The starting design was a nanobody (VHH) that sat against the bacterial divalent-cation tolerance protein CutA, mainly through its CDR2 and CDR3 loops. Every structure and binding outcome described here was computed rather than measured.

Target sequence: MSHSTRMLFCTCGDEQEASALAHYLIEEKLAACVNIIPKVQSVYEWNGKVESDTELLLIIKTSKLKLQSLKDAIKQKHSYDSPELISFKIDDGLPEYLSWIEAQTK

Starting nanobody: QVQLVESGGGLVQPGGSLRLSCAASGFTISNHAMTWVRQAPGKGPEWIAVITPGGFEYRTDSTKGRFTISRDNAKNTLYLQMTSLKPEDTALYYCAKGMYRGFWFAYRGPGTQVTVSS

Backbone model:
Amino acid sequence: MSHSTRMLFCTCGDEQEASALAHYLIEEKLAACVNIIPKVQSVYEWNGKVESDTELLLIIKTSKLKLQSLKDAIKQKHSYDSPELISFKIDDGLPEYLSWIEAQTK
Amino acid sequence: QVQLVESGGGLVQPGGSLRLSCAASGFTISNHAMTWVRQAPGKGPEWIAVITPGGFEYRTDSTKGRFTISRDNAKNTLYLQMTSLKPEDTALYYCAKGMYRGFWFAYRGPGTQVTVSS
């Protein structure tokens, strides 16, 4: 059976924000599950210099149906003006788990 | 032209309260995450509180809930209510627009000095 599930990566600079975003997405049925990885080294260029910082990574599981609403919610609730939020199609997985993701994001 | 102007700082005794204001022009504050930042002498900047476009608030743990961010969208003004002030809160306080990772900001104001001393 084919599923339209998505996994997204989103980074935050603050633990309280990461927790608040994760809970909000679940409560609003915009995501089925959010993993929070509390210590991610981010390396990037800013103003011509390579910078390094510690952030948190949210791994968000949702359905295609909720993808646009999820993106809109992040724009409204995230402390960054241009947050990292990128989406991947979930190619395969345990069918019961993929069905659960869709059921939780109806 | 984007402009941020802070006010309300001053000298206050420990345990006192202050309300800082940040008047914004050239943009609508409710469309952006707005942040209060402080910088003590010889220290790097420390973010204190953020209010998002959707009205969600985040506060740094170091202030132990003593500082509250708010805004008045009709006046295009950001506020920081500070209570139970301690000498450690002595710093230049400024507001900022457009936070990026690493606490980089697109725009900031010149700041208002808060000095907590006996």
């Amino acid at each position: 059976m084919s599923h339209s599930t998505r996994m997204l990566f989103c980074t935050c600079g603050d633990e309280q924000e990461a927790s608040a975003l994760a809970h909000y997405l679940i409560e609003e049925k915009l995501a089925a599950c959010v993993n929070i990885i509390p210590k991610v080294q981010s390396v990037y260029e800013w103003n011509g210099k390579v910078e390094s910082d510690t952030e948190l990574l949210l791994i968000i599981k949702t359905s295609k149906l909720k993808l646009q609403s999820l993106k809109d919610a992040i724009k409204q609730k995230h402390s960054y003006d241009s947050p990292e939020l990128i989406s991947f199609k979930i190619d395969d997985g345990l069918p019961e788990y993929l069905s659960w993701i869709e059921a939780q994001t109806k | 032209q984007v402009q941020l102007v802070e006010s309300g700082g001053g000298l206050v005794q420990p345990g006192g309260s202050l309300r800082l204001s940040c008047a914004a022009s050239g943009f609508t504050i409710s469309n952006h995450a707005m942040t209060w930042v402080r910088q003590a002498p010889g220290k790097g900047p420390e973010w204190i509180a953020v209010i998002t476009p959707g009205g969600f608030e985040y506060r740094t743990d170091s202030t132990k809930g003593r500082f509250t961010i708010s805004r008045d969208n009709a006046k295009n003004t950001l506020y920081l209510q500070m209570t139970s002030l301690k000498p450690e809160d002595t710093a230049l306080y400024y507001c900022a627009k457009g936070m990026y990772r690493g606490f980089w900001f697109a725009y900031r104001g010149p700041g208002t000095q808060v000095t907590v001393s006996s």

Residues are numbered sequentially along each chain, not by an antibody scheme. In CDR2, T52, G54, F56 and Y58 gathered around a helix end formed by target Q76 and K77. The adjoining target loop, S79 to D81, met binder H32, A33, V50 and M99, while framework W47 rested on target D14. In CDR3, Y100 and W104 lay against target W46, and R101 reached past target Y44 and Y80 to the acidic E55 and E84. Each step mutated the best design so far.

Step 1 made M99→A in CDR3, a mutation predicted to be strongly affinity-reducing. The methionine had rested on target S79, with a main-chain hydrogen bond to target D81. The variant could not be placed reliably, so the contacts did not explain the loss, particularly as alanine can make the same backbone bond. The starting design was retained.

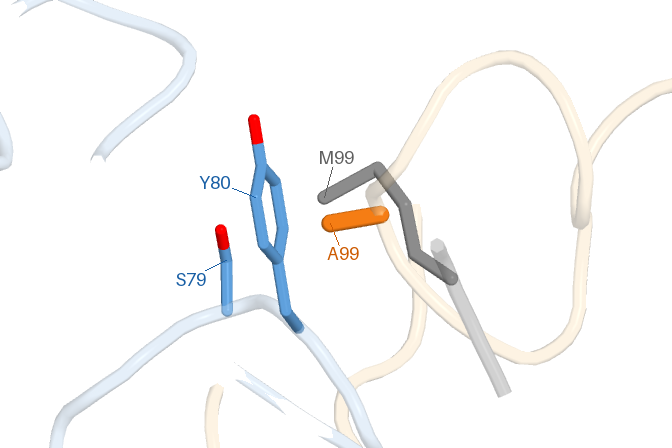
M99→A beside target S79 and Y80, with the old side chain in gray, the new one in orange and target residues in blue. Only one of the repeated predictions is pictured each time, with dashes for its possible hydrogen bonds; only those that persist from model to model count as bonds in the text.

Step 2 introduced T52→Q in CDR2, and predicted binding was greatly reduced. Threonine had hydrogen-bonded to the backbone of target Q76 and leaned on K77. No dependable pose emerged with glutamine, which may be too long to reproduce that close fit. T52 stayed.

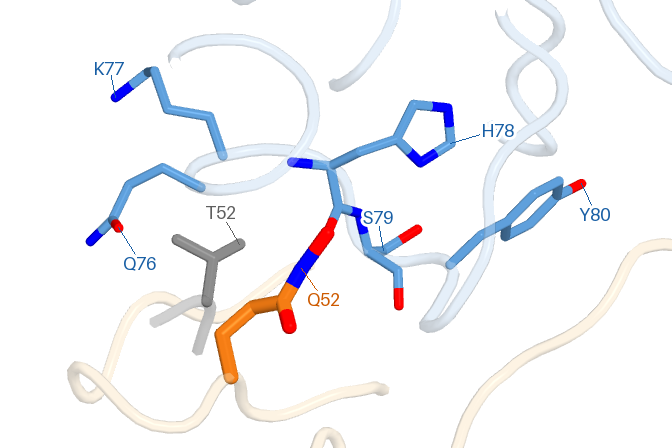
T52→Q with the target segment from Q76 to Y80.

In step 3, G54→S in CDR2 made for a far worse binder in the prediction. The glycine backbone had formed two hydrogen bonds with target Q76, whereas the variant's position was uncertain. Such a close approach may leave no room for a side chain, or need a backbone shape that glycine adopts most easily. Serine was discarded.

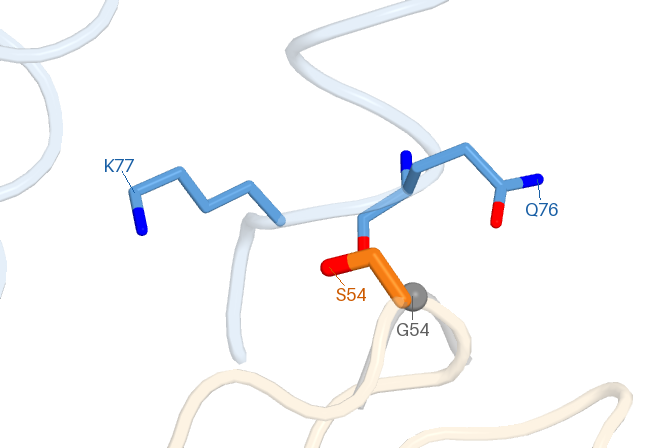
G54→S laid onto the earlier design's pose, near target Q76 and K77.

When R101→G and G102→R were modeled together in step 4, the complex was severely destabilized. R101 had made salt bridges with target E55 and E84, hydrogen-bonded to T11 and lain against Y44 and Y80; the G102 backbone had bonded to target D53. Shifting the arginine one place along CDR3 preserved net charge but gave no reliable pose, suggesting that placement mattered. The two effects could not be separated, and neither mutation was kept.

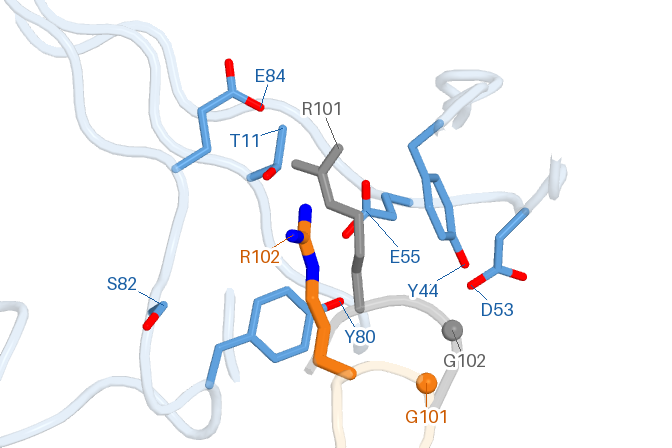
R101→G and G102→R laid onto the earlier design's pose, with target residues including D53, E55 and E84.

For step 5, G54→E, the predicted outcome was a large loss of affinity. As with serine, no well-defined arrangement replaced glycine's two bonds to target Q76. The nearby positive charge of target K77 apparently could not compensate for adding a side chain here, and G54 remained.

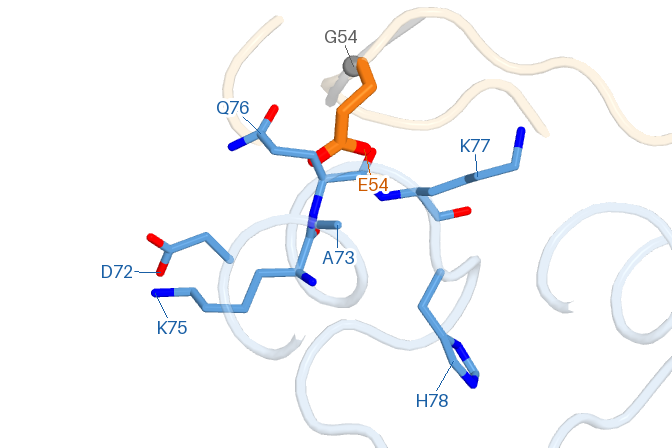
G54→E laid onto the earlier design's pose, with target residues including K75, Q76 and K77.

After R101→F in step 6, the nanobody was expected to bind much more loosely, and it could not be positioned with confidence. Phenylalanine could in principle lie against target Y44 and Y80, but it cannot replace arginine's salt bridges to E55 and E84 or its hydrogen bond to T11. This pocket probably needed polar partners, and the mutation was dropped.

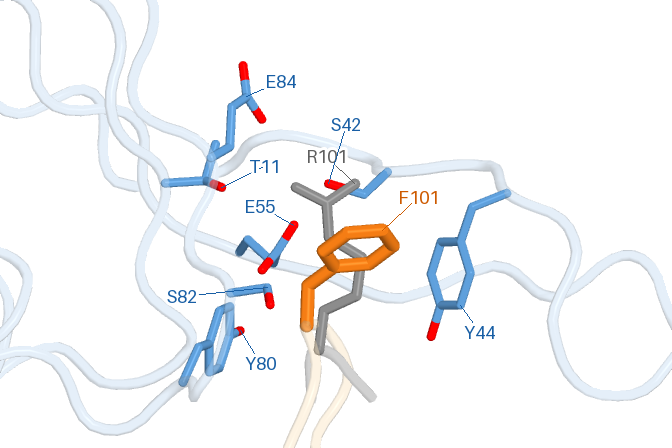
R101→F among target T11, Y44, E55, Y80 and E84.

Step 7 combined Y100→V and R101→K, a pair computed to be affinity-reducing. Tyrosine had contacted target W46 and S82, whereas valine only grazed S82. Lysine preserved both salt bridges and the contact with target Y44, but lost the T11 hydrogen bond and the Y80 contact. Either mutation could have caused the decline, and the starting design still stood.

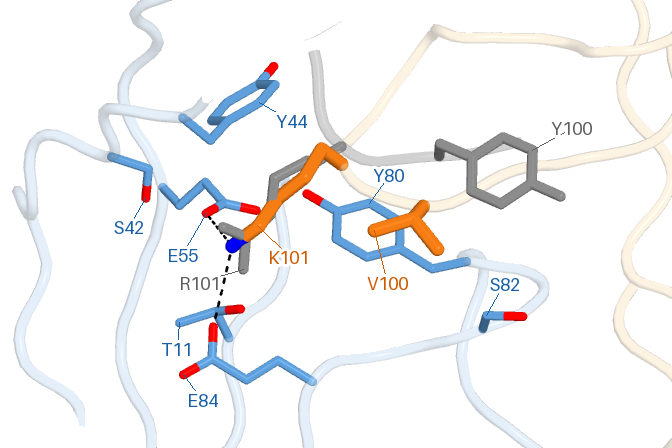
Y100→V and R101→K with target residues including Y44, E55, S82 and E84.

Step 8 introduced W104→Q in CDR3, and predicted binding improved. Tryptophan had touched target Y44, W46 and E51 and hydrogen-bonded to Y44. Glutamine kept only the packing against the two aromatic residues, and binder G102 lost its bond to target D53. These contacts did not account for the gain, although a smaller polar side chain may suit the acidic surroundings better. This variant became the best design so far.

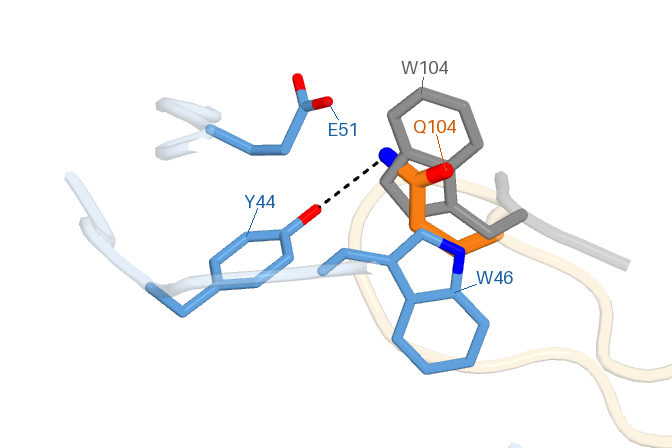
W104→Q beside target Y44, W46 and E51.

In step 9, G102→L in CDR3 made for a worse predicted binder. Glycine had brushed target Y44, D53 and Y80; leucine brushed only Y80. Although binder Y100 gained contact with target S82, the neighboring R101 lost its hydrogen bonds to target T11 and Y44 and its salt bridge to E84. Bulk at position 102 probably unseated the arginine, and glycine was retained.

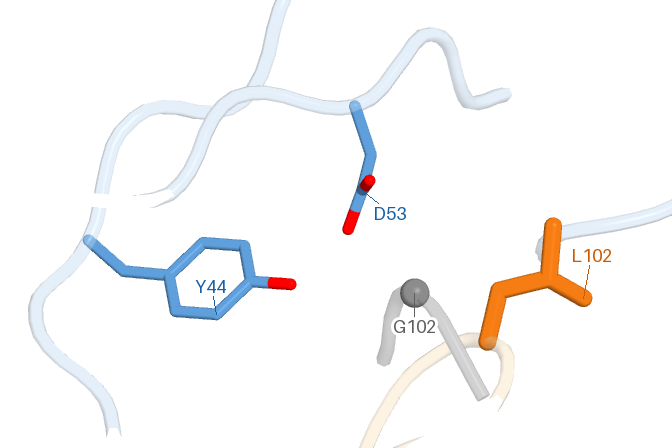
G102→L near target Y44 and D53.

When Y100→L and R101→N were modeled in step 10, the complex was greatly destabilized, with no trustworthy pose. In the best design so far, Y100 lay against target Y44 and W46, and R101 bridged target E55 and E84. Short, neutral asparagine cannot form those salt bridges, though losing the aromatic ring may also have contributed. Both mutations were set aside.

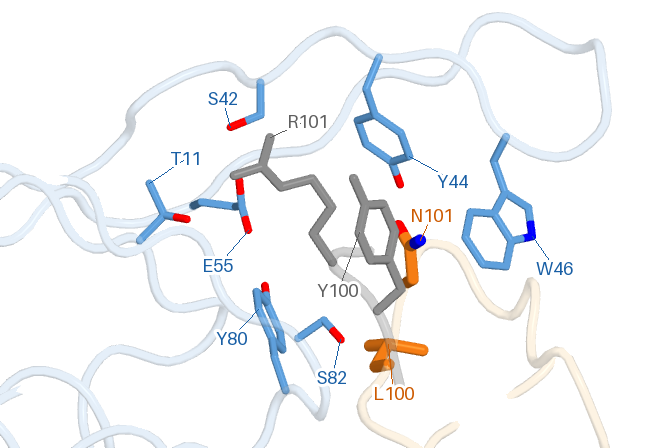
Y100→L and R101→N laid onto the earlier design's pose, with target residues including Y44, W46 and E55.

For step 11, M99→T with R101→N, the prediction was a large loss of affinity. Methionine had been touching target S79 and Y80, but the variant's contacts could not be established. Removal of the arginine was a plausible cause, consistent with the earlier replacements, although threonine's share was unknown. Neither was carried forward.

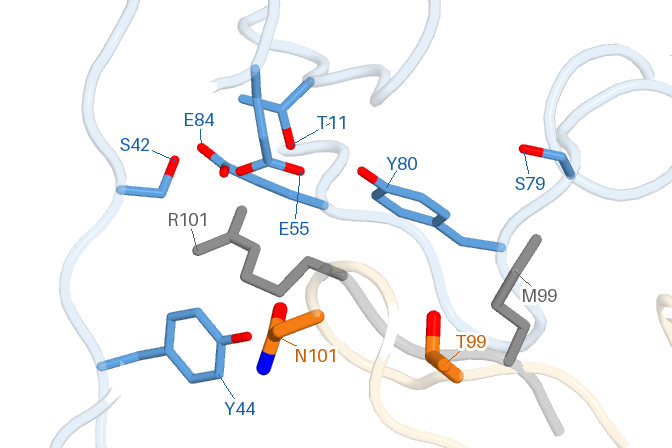
M99→T and R101→N with target residues including E55, S79, Y80 and E84.

After M99→A in step 12, now on the design carrying Q104, the nanobody was expected to bind more tightly. Alanine gave up target S79 but kept the Y80 contact and the main-chain bond to D81. Elsewhere, binder W47 gained contact with target D14, binder D61 hydrogen-bonded to target Q16, and the G102 backbone bonded to target Y80. The smaller residue may have let the interface resettle. Since the same mutation had been strongly unfavorable alongside W104, its effect appeared to depend on position 104. This became the best design so far.

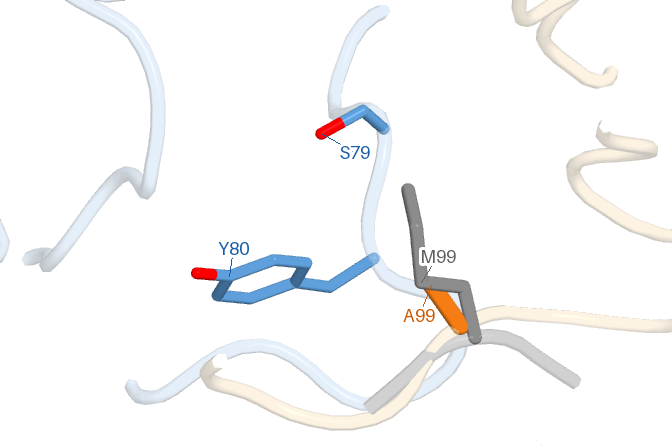
M99→A next to target S79 and Y80.

Step 13 paired F56→V in CDR2 with Q104→R in CDR3, and the combination was predicted to be affinity-enhancing. Valine stayed against target K77 but lost phenylalanine's contact with Q76. Arginine kept the packing on target Y44 and W46, along with a Y44 hydrogen bond that glutamine had by then acquired. It added contact with target E51 and salt bridges to E51 and D53, while binder A106 lost touch with target W46. Charge pairing was a plausible contributor, but neither mutation was tested alone. Both were carried forward.

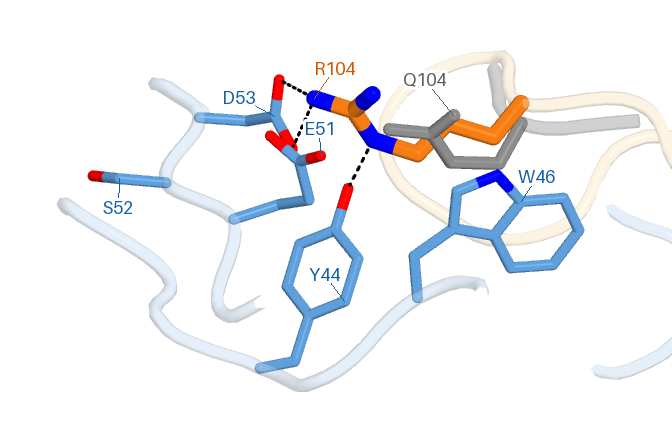
Q104→R with target Y44, W46, E51, S52 and D53.

Step 14 introduced R104→L, and predicted binding fell sharply. Leucine still lay against target Y44, W46 and E51, but made neither the hydrogen bond nor the two salt bridges. With the packing partners unchanged, this single mutation suggested that polar interactions supplied much of arginine's value. R104 stayed.

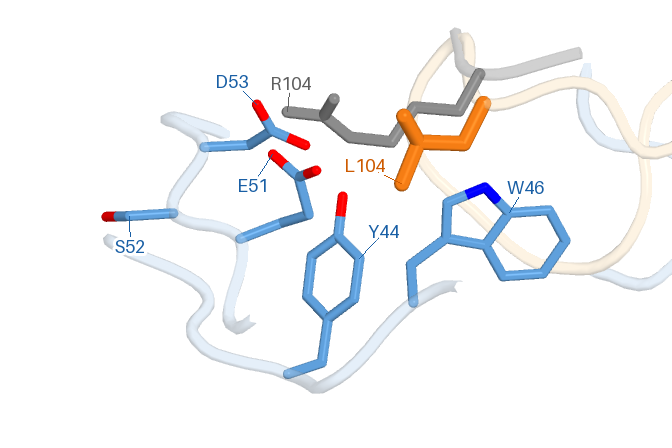
R104→L with target Y44, W46, E51, S52 and D53.

In step 15, T52→R made for a far worse binder in the model. Threonine had still been holding target Q76 and K77, and the variant had no reliable placement. As with glutamine, length was a likely problem, perhaps compounded by repulsion from target K77. The mutation was discarded.

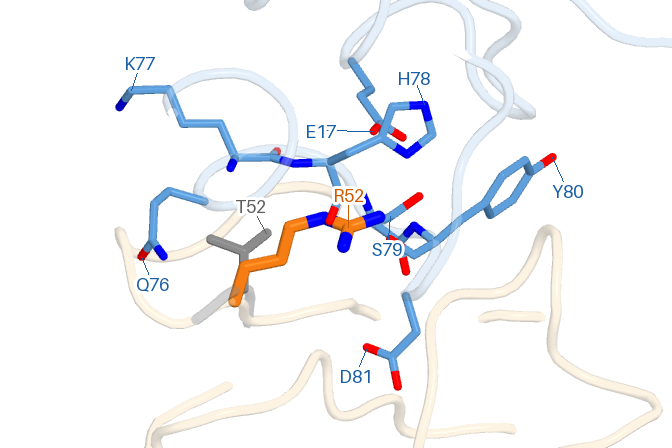
T52→R laid onto the earlier design's pose, with target E17 and the segment from Q76 to D81.

When T52→K and R104→K were modeled in step 16, the complex was strongly destabilized. K52 hydrogen-bonded to the backbones of target K75, Q76 and H78, and rested on Q76 instead of K77. K104 kept the salt bridges and hydrogen bond but no longer lay against target Y44. Binder W47, Y58 and D61 gained contacts with target Y80, D14 and Q16, respectively, yet in CDR1, H32 lost its hold on target D81 and A33 left target S79. The longer residue at 52 may have shifted the nanobody at CDR1's expense, though the two effects were not isolated. Neither mutation was kept.

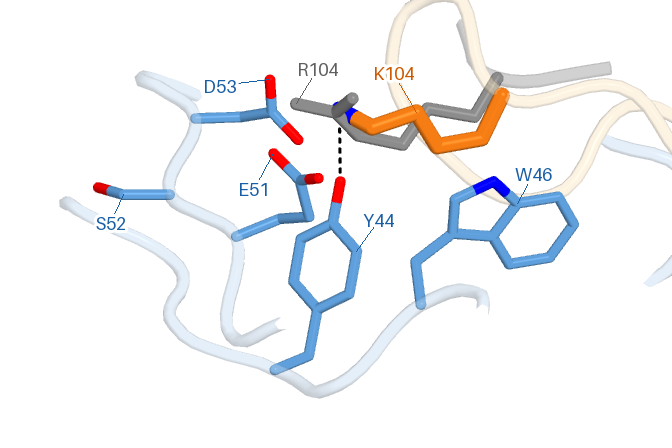
R104→K with target Y44, W46, E51, S52 and D53.

The best design overall came from step 13 and differed from the start by F56→V, M99→A and W104→R. It was predicted to bind far better than the starting design, with a confidently modeled interface.

Final nanobody: QVQLVESGGGLVQPGGSLRLSCAASGFTISNHAMTWVRQAPGKGPEWIAVITPGGVEYRTDSTKGRFTISRDNAKNTLYLQMTSLKPEDTALYYCAKGAYRGFRFAYRGPGTQVTVSS

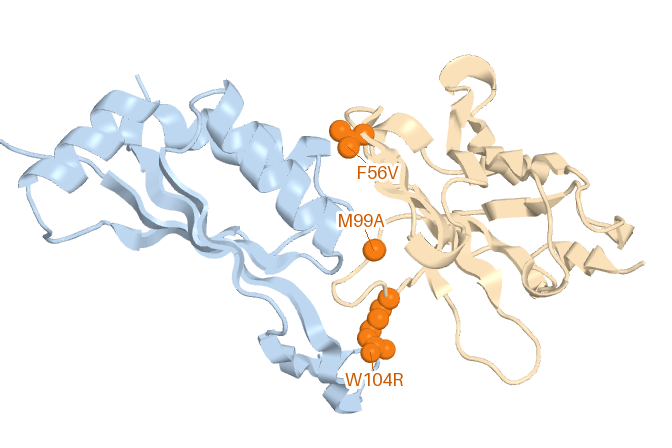
The whole final complex, with the target in pale blue, the binder in pale orange and side chains that differ from the start as orange spheres.

Overall, the predictions favored a CDR3 that placed two arginines where CutA combined aromatic and acidic residues. Binder R101 lay against target Y44 and Y80 and paired with E55 and E84, while binder R104 lay against target Y44 and W46 and paired with E51 and D53. Around them, the preferred design had glycine at 102, alanine at 99 once W104 had been replaced, and tyrosine at 100, which was never changed alone. At the target's helix end, the models favored a short threonine at binder position 52 and glycine at 54, with valine accommodated at 56. Binder H32, A33 and Y58 held the target's S79 to D81 loop but were not varied. The changes to avoid, on these predictions, were replacing or moving R101, putting a purely hydrophobic residue such as leucine at 104, lengthening the side chain at 52, and adding one at 54 or 102.